User: What surface does this minibinder cover on its target, hydroxymethylglutaryl-CoA reductase from an Anaerolineae bacterium?

Target sequence, possibly a single domain: MSAVPSFLLKKLYLKGSLRNTERGFEFRIKNTLAPGTIVGLASLRVDGREVPLEVVTVAWEGGEARAAEVSPESPLSFGLNVEATLRVEGEQLPAGAHQISLTVVTKEVGKLTIPIADSV

Starting binder: HNESSEELELLLEKFAKKMKKAMKKGDKKKMQKTVKEFLKELEKMGFSPYTIRFLYYFFQAFLTEKEEDGFDEKAFKEFMEFLKEFLRENQ

In silico complex, binder last:
């Protein structure tokens, strides 16, 4: 059973932020819930297909990290009101609606899956 | 022993009843007072300041999200299930 209700997790996604880039696509999240510590990214799924974490970068004010390198030994601080961009290299998204699931592992509440629905 | 687990369940039941009533009335002052009283009782039971502070933010997020839509019984039940599981793991 999910530890955090999905109606709260949906608040983490910055609505309207999904966009194609020259090298793929990106979207943004903002921590409006509680201070957290990300000790891993478990998966990124787009329209039911898994994205290799090796092509995902997490960027924030002051830095960036490869998603695949986030670990308990190299965690990301995700404090209140911190914004992060998930950049994905690869195919651009077709025009229209998409469903994205970002699953992270946190020190405070374990696994969280952020449900994202938006359009490009 | 099972005394602190039973105490937590009784506290959660009391909190749920008070909070549900305050939310159905839209009484923001009673909602916050109920949260403060609940967190104080958790402190008395020995929950860490970190756990209490973490929950405070989740309460604010939950109450703000549901303020606009009136009382949502499904969301309240989901939040209470999260709260119960979280406290059991952090007791």
């Amino acid at each position: 059973m999910s530890a955090v209700p999905s109606f709260l997790l949906k608040k983490l996604y910055l609505k309207g932020s999904l966009r194609n880039t020259e090298r793929g696509f990106e979207f943004r999240i903002k921590n409006t819930l509680a201070p957290g510590t990300i000790v891993g990214l478990a998966s990124l799924r787009v329209d039911g297909r898994e994205v290799p974490l090796e092509v995902v970068t997490v960027a924030w004010e002051g830095g960036e990290a490869r998603a695949a390198e986030v670990s308990p030994e190299s965690p990301l601080s995700f404090g209140l009101n911190v914004e992060a961009t998930l950049r994905v290299e690869g195919e651009q998204l077709p025009a229209g609606a998409h469903q994205i699931s970002l699953t992270v592992v946190t020190k405070e509440v374990g696994k969280l899956t952020i449900p994202i629905a938006d359009s490009v | 022993h099972n005394e602190s687990s039973e105490e937590l369940e009784l506290l959660l039941e009391k909190f749920a009843k008070k909070m549900k009533k305050a939310m159905k009335k839209g009484d923001k002052k009673k909602m916050q007072k109920t949260v403060k009283e609940f967190l104080k009782e958790l402190e008395k039971m020995g929950f860490s300041p970190y756990t209490i502070r973490f929950l405070y933010y989740f309460f604010q997020a939950f109450l703000t999200e549901k303020e606009e839509d009136g009382f949502d019984e499904k969301a309240f039940k989901e939040f209470m299930e999260f709260l119960k599981e979280f406290l059991r793991e952090n007791q």

Expert: It covers a mostly nonpolar patch. The target's N-terminal stretch supplies A3, V4 and P5, followed by F7, L8 and K11 in a helix, and nearby loops add L33, A34, P35, L80, E108 and V109. The binder lays its third and fourth helices across them. All structures and binding verdicts here come from predicted interfaces, with no experiment behind them. Each mutant is compared with the incumbent, the best design so far.

User: What happens if the binder gets H to S at position 1 and A to Q at position 75?

Expert: The pair is expected to help, and this mutant becomes the incumbent. Position 1 has no lasting contact with the target either way. On the fourth helix, Q75 rests against the target's F7, as alanine did. Its longer side chain may cover the ring better, but neither mutation is tested alone.

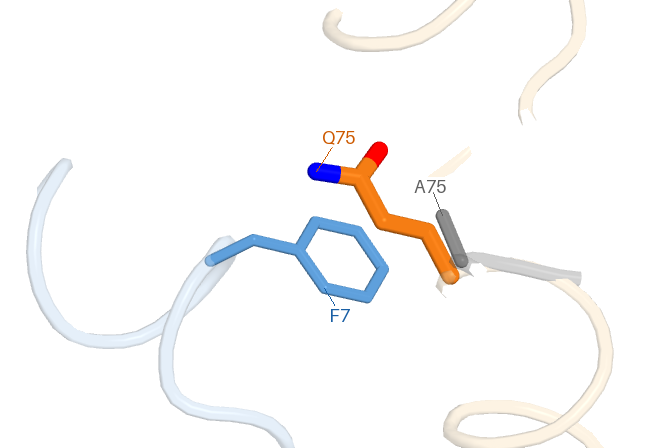
A to Q at position 75 beside the target's F7, with the old side chain gray, the new one orange and target residues blue. These views use one predicted model apiece and draw its polar contacts as dashes; the description keeps to bonds found in a majority of the models.

User: What about F to Y at position 62 and E to F at position 65?

Expert: The calculation favors this mutant, so both mutations carry forward. These third-helix positions keep their partners: Y62 meets the target's F7, and F65 meets F7 and K11. A ring plausibly suits F7 and the lysine's hydrocarbon stem better than glutamate does, though the tyrosine could also contribute.

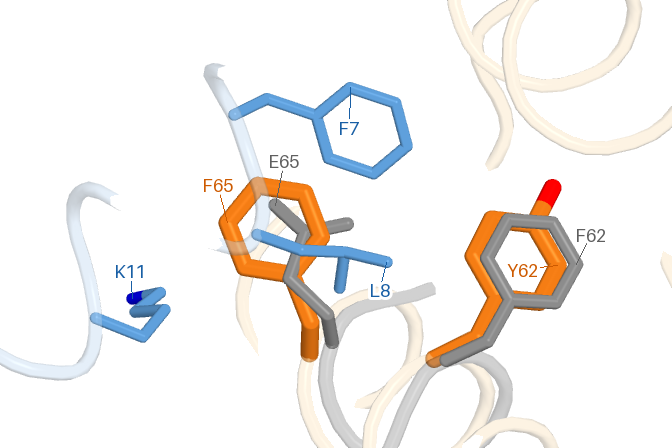
E to F at position 65 and F to Y at position 62, with the target's F7, L8 and K11.

User: And A to P at position 61 with Q to K at position 75?

Expert: That is expected to hurt badly. P61 touches the target's T32 as well as L33, and K75 stays on F7, but the binder's F58 loses L33 and its F65 loses F7. Proline lacks the backbone NH a helix needs, so it may distort the third helix and displace those neighbors.

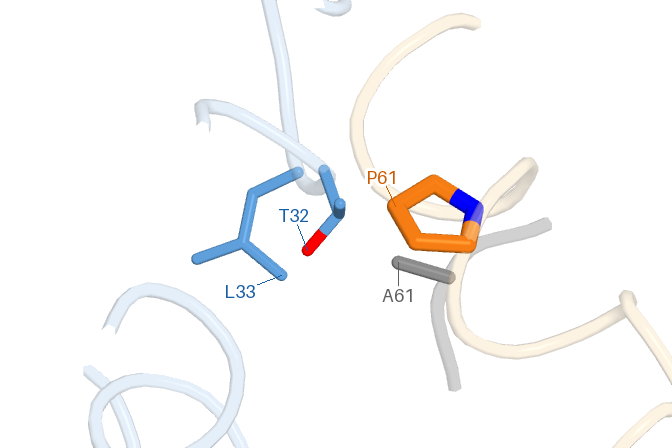
A to P at position 61, near the target's T32 and L33.

User: How does Y to I at position 57 fare with F to N at position 82?

Expert: It is strongly disfavored, and the calculation cannot place the binder reliably. In the incumbent, Y57 lies on the target's A34, P35 and L80, while F82 spans S2 through P5. Removing rings from both interface helices probably costs too much packing, but the blame cannot be divided.

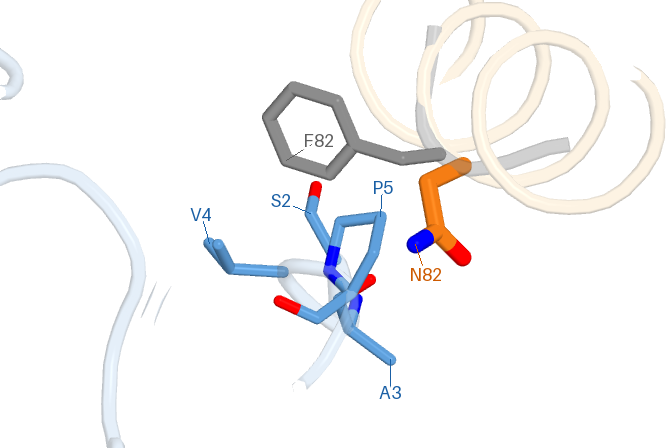
F to N at position 82, overlaid on the incumbent's pose, with the target's S2, A3, V4 and P5.

User: Suppose we take E to L at position 9, F to K at position 54 and L to I at position 63.

Expert: Together they are expected to hurt. Positions 9 and 63 make no stable target contact. F54 sits against the target's A34, E108 and V109, whereas K54 only hydrogen-bonds to the backbone of E108. A charged side chain may fit this spot poorly, although the other mutations could affect the binder's fold.

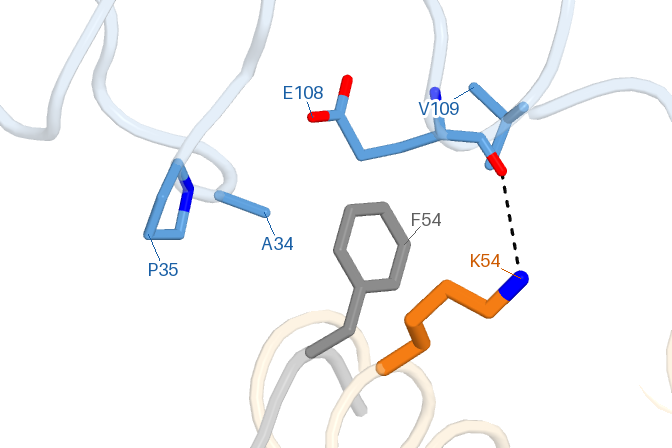
F to K at position 54, with the target's A34, P35, E108 and V109.

User: What of F to M at position 54, F to L at position 79 and F to R at position 82?

Expert: The calculation disfavors the combination. M54 retains only the target's E108, and L79 shifts from L8 to P5. R82 keeps P5 and hydrogen-bonds to the backbone of S2, but gives up A3 and V4. The binder's E89 also loses its hydrogen bonds to M1 and S2. The new polar contact apparently cannot offset these losses.

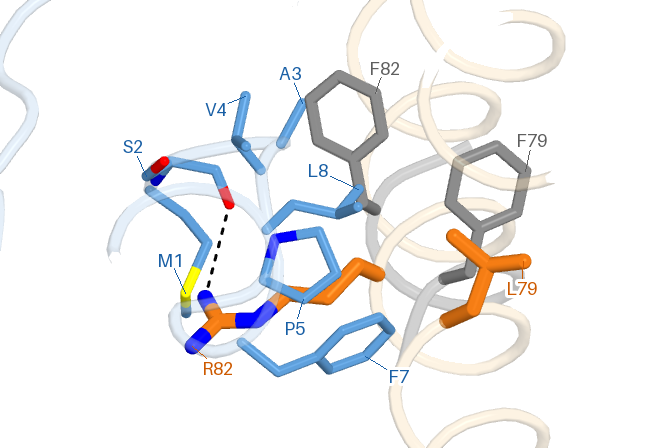
F to R at position 82 and F to L at position 79, along the target's M1 to P5, F7 and L8.

User: How about F to H at position 54 and Q to I at position 75?

Expert: Little change is expected, so the incumbent stays. H54 merely grazes the target's A34, P35 and E108, while I75 remains on F7. The binder's E78 and F79 gain contact with F7, and its D69 forms a salt bridge with K11. Either those gains compensate, or close packing at position 54 is dispensable.

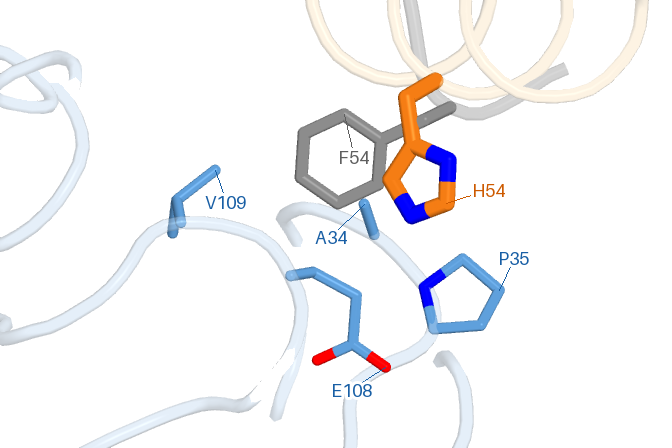
F to H at position 54, beside the target's A34, P35, E108 and V109.

User: What do F to V at position 82 and E to N at position 85 do?

Expert: They are expected to hurt a great deal. V82 reaches the target's A3, V4 and P5 but no longer S2, and N85 loses the glutamate's light touch on M1 and S2. The binder's F79 also leaves L8. Valine is nonpolar, but may be too short to replace the ring, and it is a poor helix former.

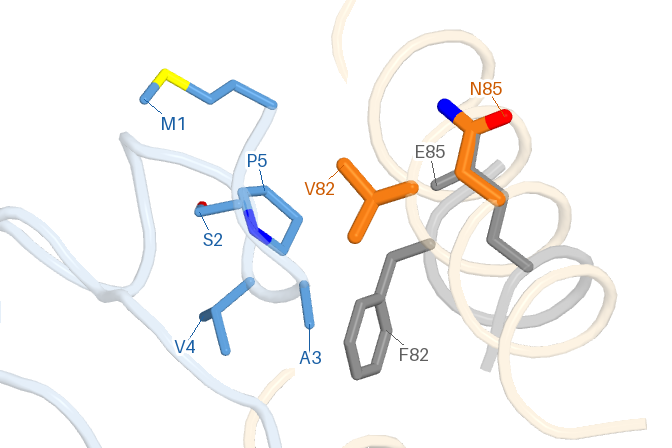
F to V at position 82 and E to N at position 85, with the target's M1 through P5.

User: And if E to N at position 85 comes with Y to H at position 57?

Expert: The calculation is about indifferent, and neither is adopted. H57 keeps the tyrosine's contacts with the target's A34, P35 and L80, so a smaller ring seems adequate. N85 again sits clear of the target. Its apparent harmlessness here points to V82 as the previous mutant's main problem.

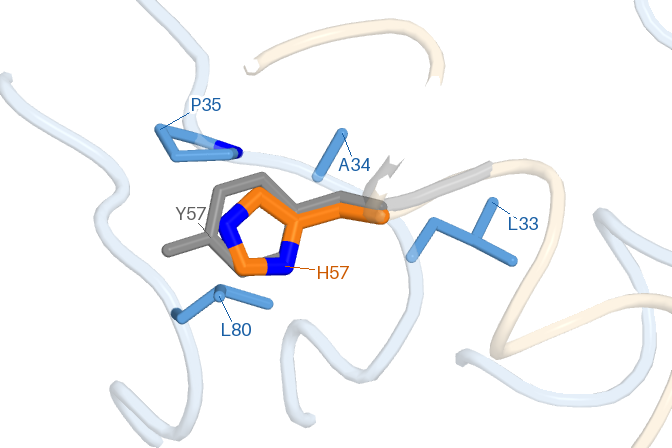
Y to H at position 57, with the target's L33, A34, P35 and L80.

User: What is the outlook for A to I at position 61 and F to L at position 65?

Expert: This mutant is heavily disfavored. L65 retains the target's F7 and K11. I61 reaches T32 in addition to L33, and the binder's F58 loses L33, just as with proline. That repetition suggests position 61 has little spare room, though losing the ring at 65 may matter too.

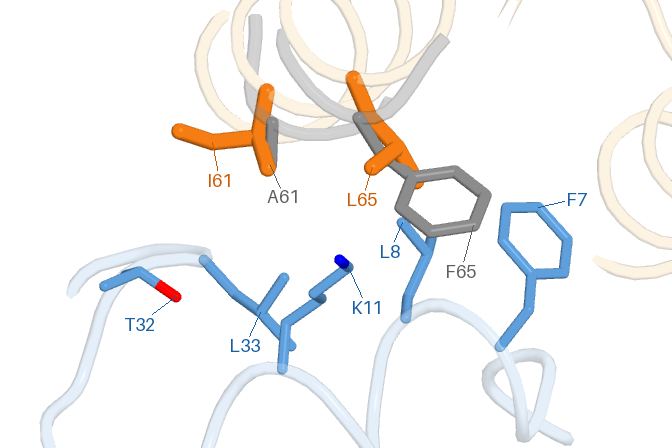
F to L at position 65 and A to I at position 61, with the target's F7, L8, K11, T32 and L33.

User: What about Q to F at position 75, E to W at position 78 and F to Y at position 82?

Expert: A large loss is expected, with no dependable binding pose. In the incumbent, these fourth-helix positions meet the target's F7, P5 and the S2 to P5 stretch, respectively. Enlarging them all may overcrowd that face, but without a pose this is only a guess.

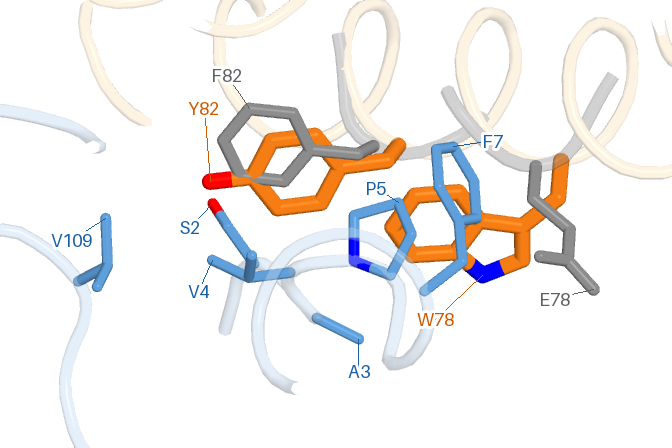
F to Y at position 82 and E to W at position 78, overlaid on the incumbent's pose, with the target's S2 to P5, F7 and V109.

User: How does Y to H at position 57 do alongside F to V at position 58?

Expert: It is favored by the calculation and becomes the incumbent. H57 holds the target's A34 and P35, though not L80. V58 touches only L33, whereas phenylalanine also reached V4, L8 and A34. The histidine looked neutral earlier, which hints at the valine, but the shrinking contacts do not explain the gain. Perhaps the helix settles more easily.

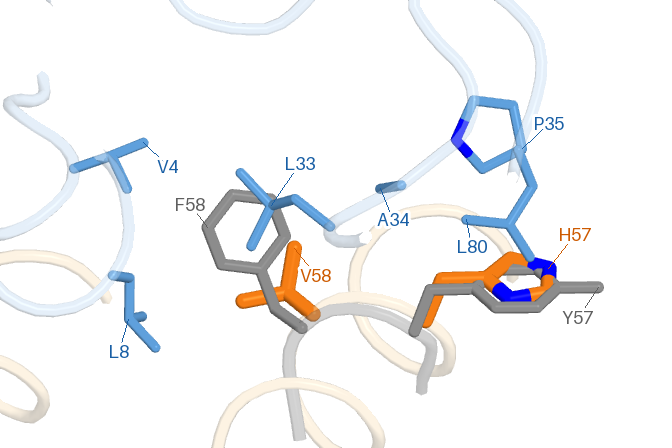
Y to H at position 57 and F to V at position 58, with the target's V4, L8, L33, A34, P35 and L80.

User: What follows from E to Y at position 78 and F to R at position 86?

Expert: The calculation disfavors them sharply. Y78 adds the target's F7 to its contact with P5. However, F86 rests on S2 and V109, while R86 only brushes A3, and the binder's F54 slips off A34 and E108. Replacing a ring with a charge beside the nonpolar V109 may unsettle this end of the interface.

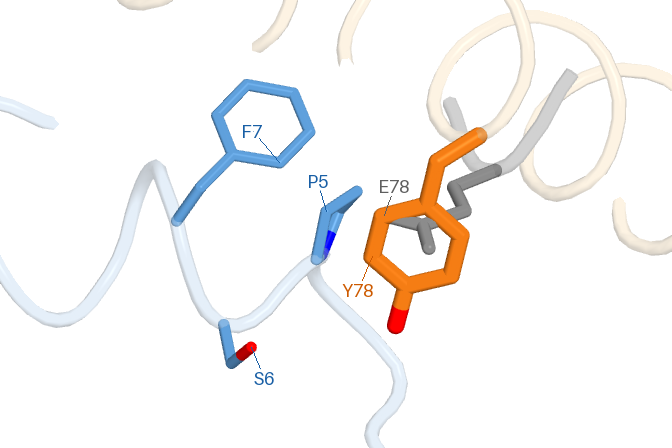
E to Y at position 78, near the target's P5, S6 and F7.

User: And E to L at position 9 with F to Y at position 86?

Expert: Those are expected to make no real difference, and the incumbent stands. L9, on the first helix, stays away from the target. Y86 preserves the contacts with the target's S2 and V109, suggesting there is room for a hydroxyl on the ring.

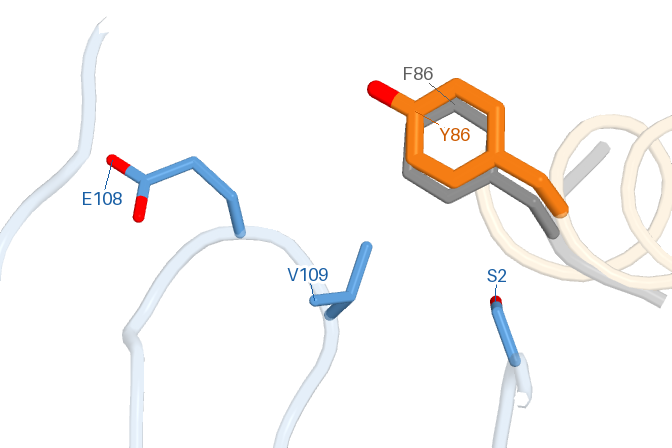
F to Y at position 86, with the target's S2, E108 and V109.

User: What if we try F to T at position 54 and F to M at position 82?

Expert: Expect that to hurt considerably. T54 only skims the target's M1 and A34. M82 meets M1, V4 and P5 but loses S2, A3 and V109, and the binder's E89 loses its hydrogen bonds to the M1 and S2 backbone. A flexible chain may hold the target's N-terminus less well than a flat ring, though the threonine could share the blame.

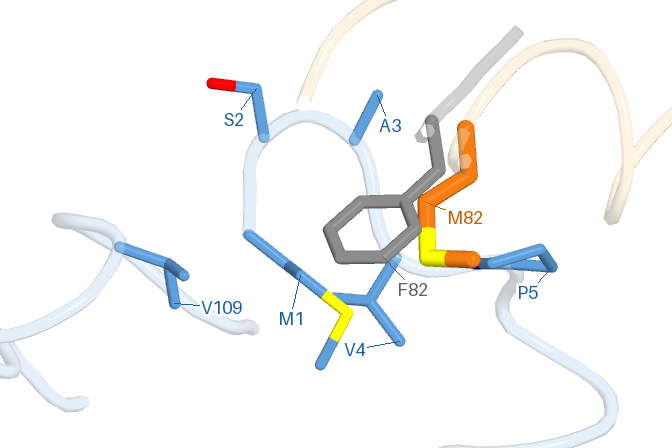
F to M at position 82, with the target's M1 through P5 and V109.

User: How do V to M at position 58 and F to H at position 76 compare?

Expert: The calculation finds them roughly neutral, so neither is kept. M58 extends beyond the target's L33 to V4 and A34, while position 76 has no persistent target contact. Touching more of the target from position 58 brings no evident reward.

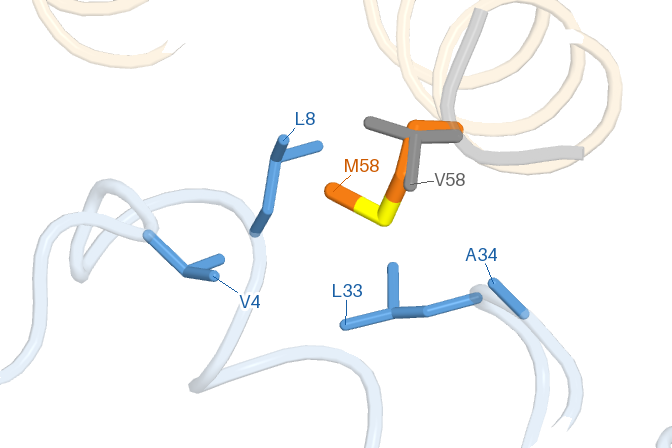
V to M at position 58, with the target's V4, L8, L33 and A34.

User: What about E to D at position 78 and F to M at position 86?

Expert: The pair is expected to hurt. D78 still meets the target's P5, but M86 keeps only S2 and lets go of V109. As with arginine, the ring's loss may be responsible, although aspartate also suits a helix less well than glutamate.

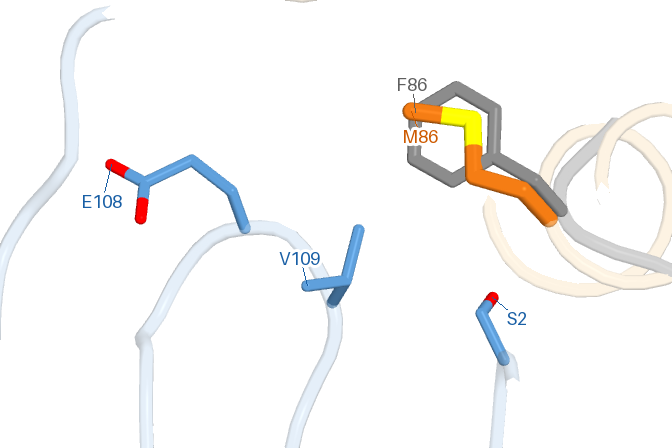
F to M at position 86, beside the target's S2, E108 and V109.

User: And T to R at position 64, K to V at position 66 and F to Y at position 86?

Expert: The calculation favors this mutant, making it the incumbent. Where threonine had no stable contact, the long R64 donates a hydrogen bond to the backbone of the target's T32. Position 66 is off the target before and after, Y86 keeps S2 and V109, and the binder's D69 gains a salt bridge with K11. Since Y86 looked neutral before, R64 is a plausible contributor, but it is not separated from V66.

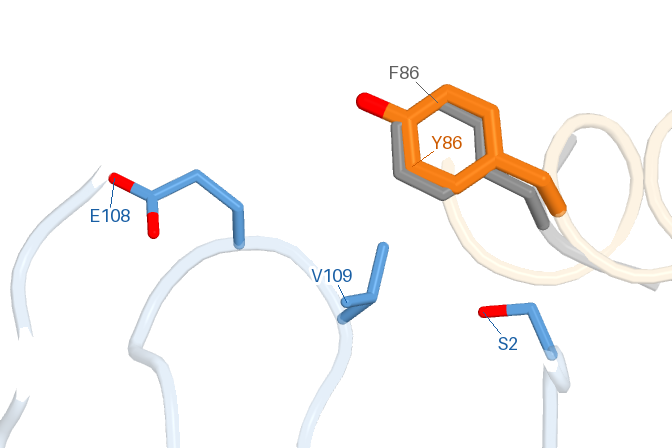
F to Y at position 86, next to the target's S2, E108 and V109.

User: Which design comes out best, and what does this target want?

Expert: That last incumbent is best, with a confidently modelled interface that the calculation favors far above the start. It carries the mutations to S1, H57, V58, Y62, R64, F65, V66, Q75 and Y86.

Its sequence: SNESSEELELLLEKFAKKMKKAMKKGDKKKMQKTVKEFLKELEKMGFSPYTIRFLYHVFQAYLRFVEEDGFDEKQFKEFMEFLKEYLRENQ

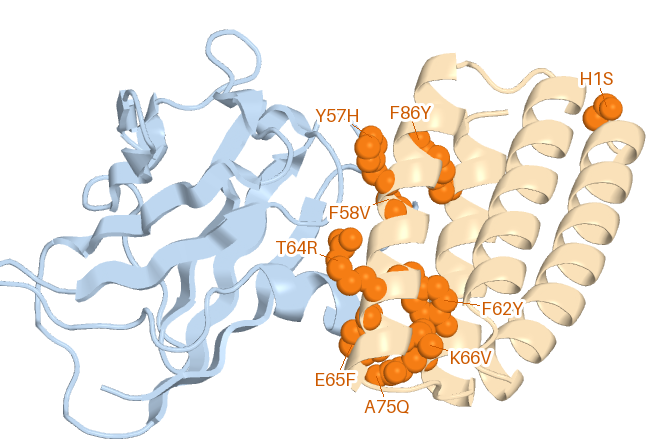
The whole final complex, with the target pale blue, the binder pale orange and side chains that differ from the start as orange spheres.

The predictions favor aromatic binder residues over the target's nonpolar patch: F82 across S2 to P5, F or Y at 86 against V109, and Y62 and F65 around F7 and L8. Rings also suit positions 54 and 57 beside the target's A34, where histidine appears tolerated. Facing the target's L33, they favor alanine at 61 and a modest nonpolar side chain at 58.

Polar binder residues line the rim in the model: Y50 bonds to the target's E108, R64 to the T32 backbone, E68 and D69 to K11, and E89 to M1 and S2.

The predictions argue against replacing F82, removing the ring at 86, putting proline or isoleucine at 61, and loading 78 with a large aromatic. Each of these is seen only alongside other mutations, so the repeated patterns, above all at position 82, deserve the most weight.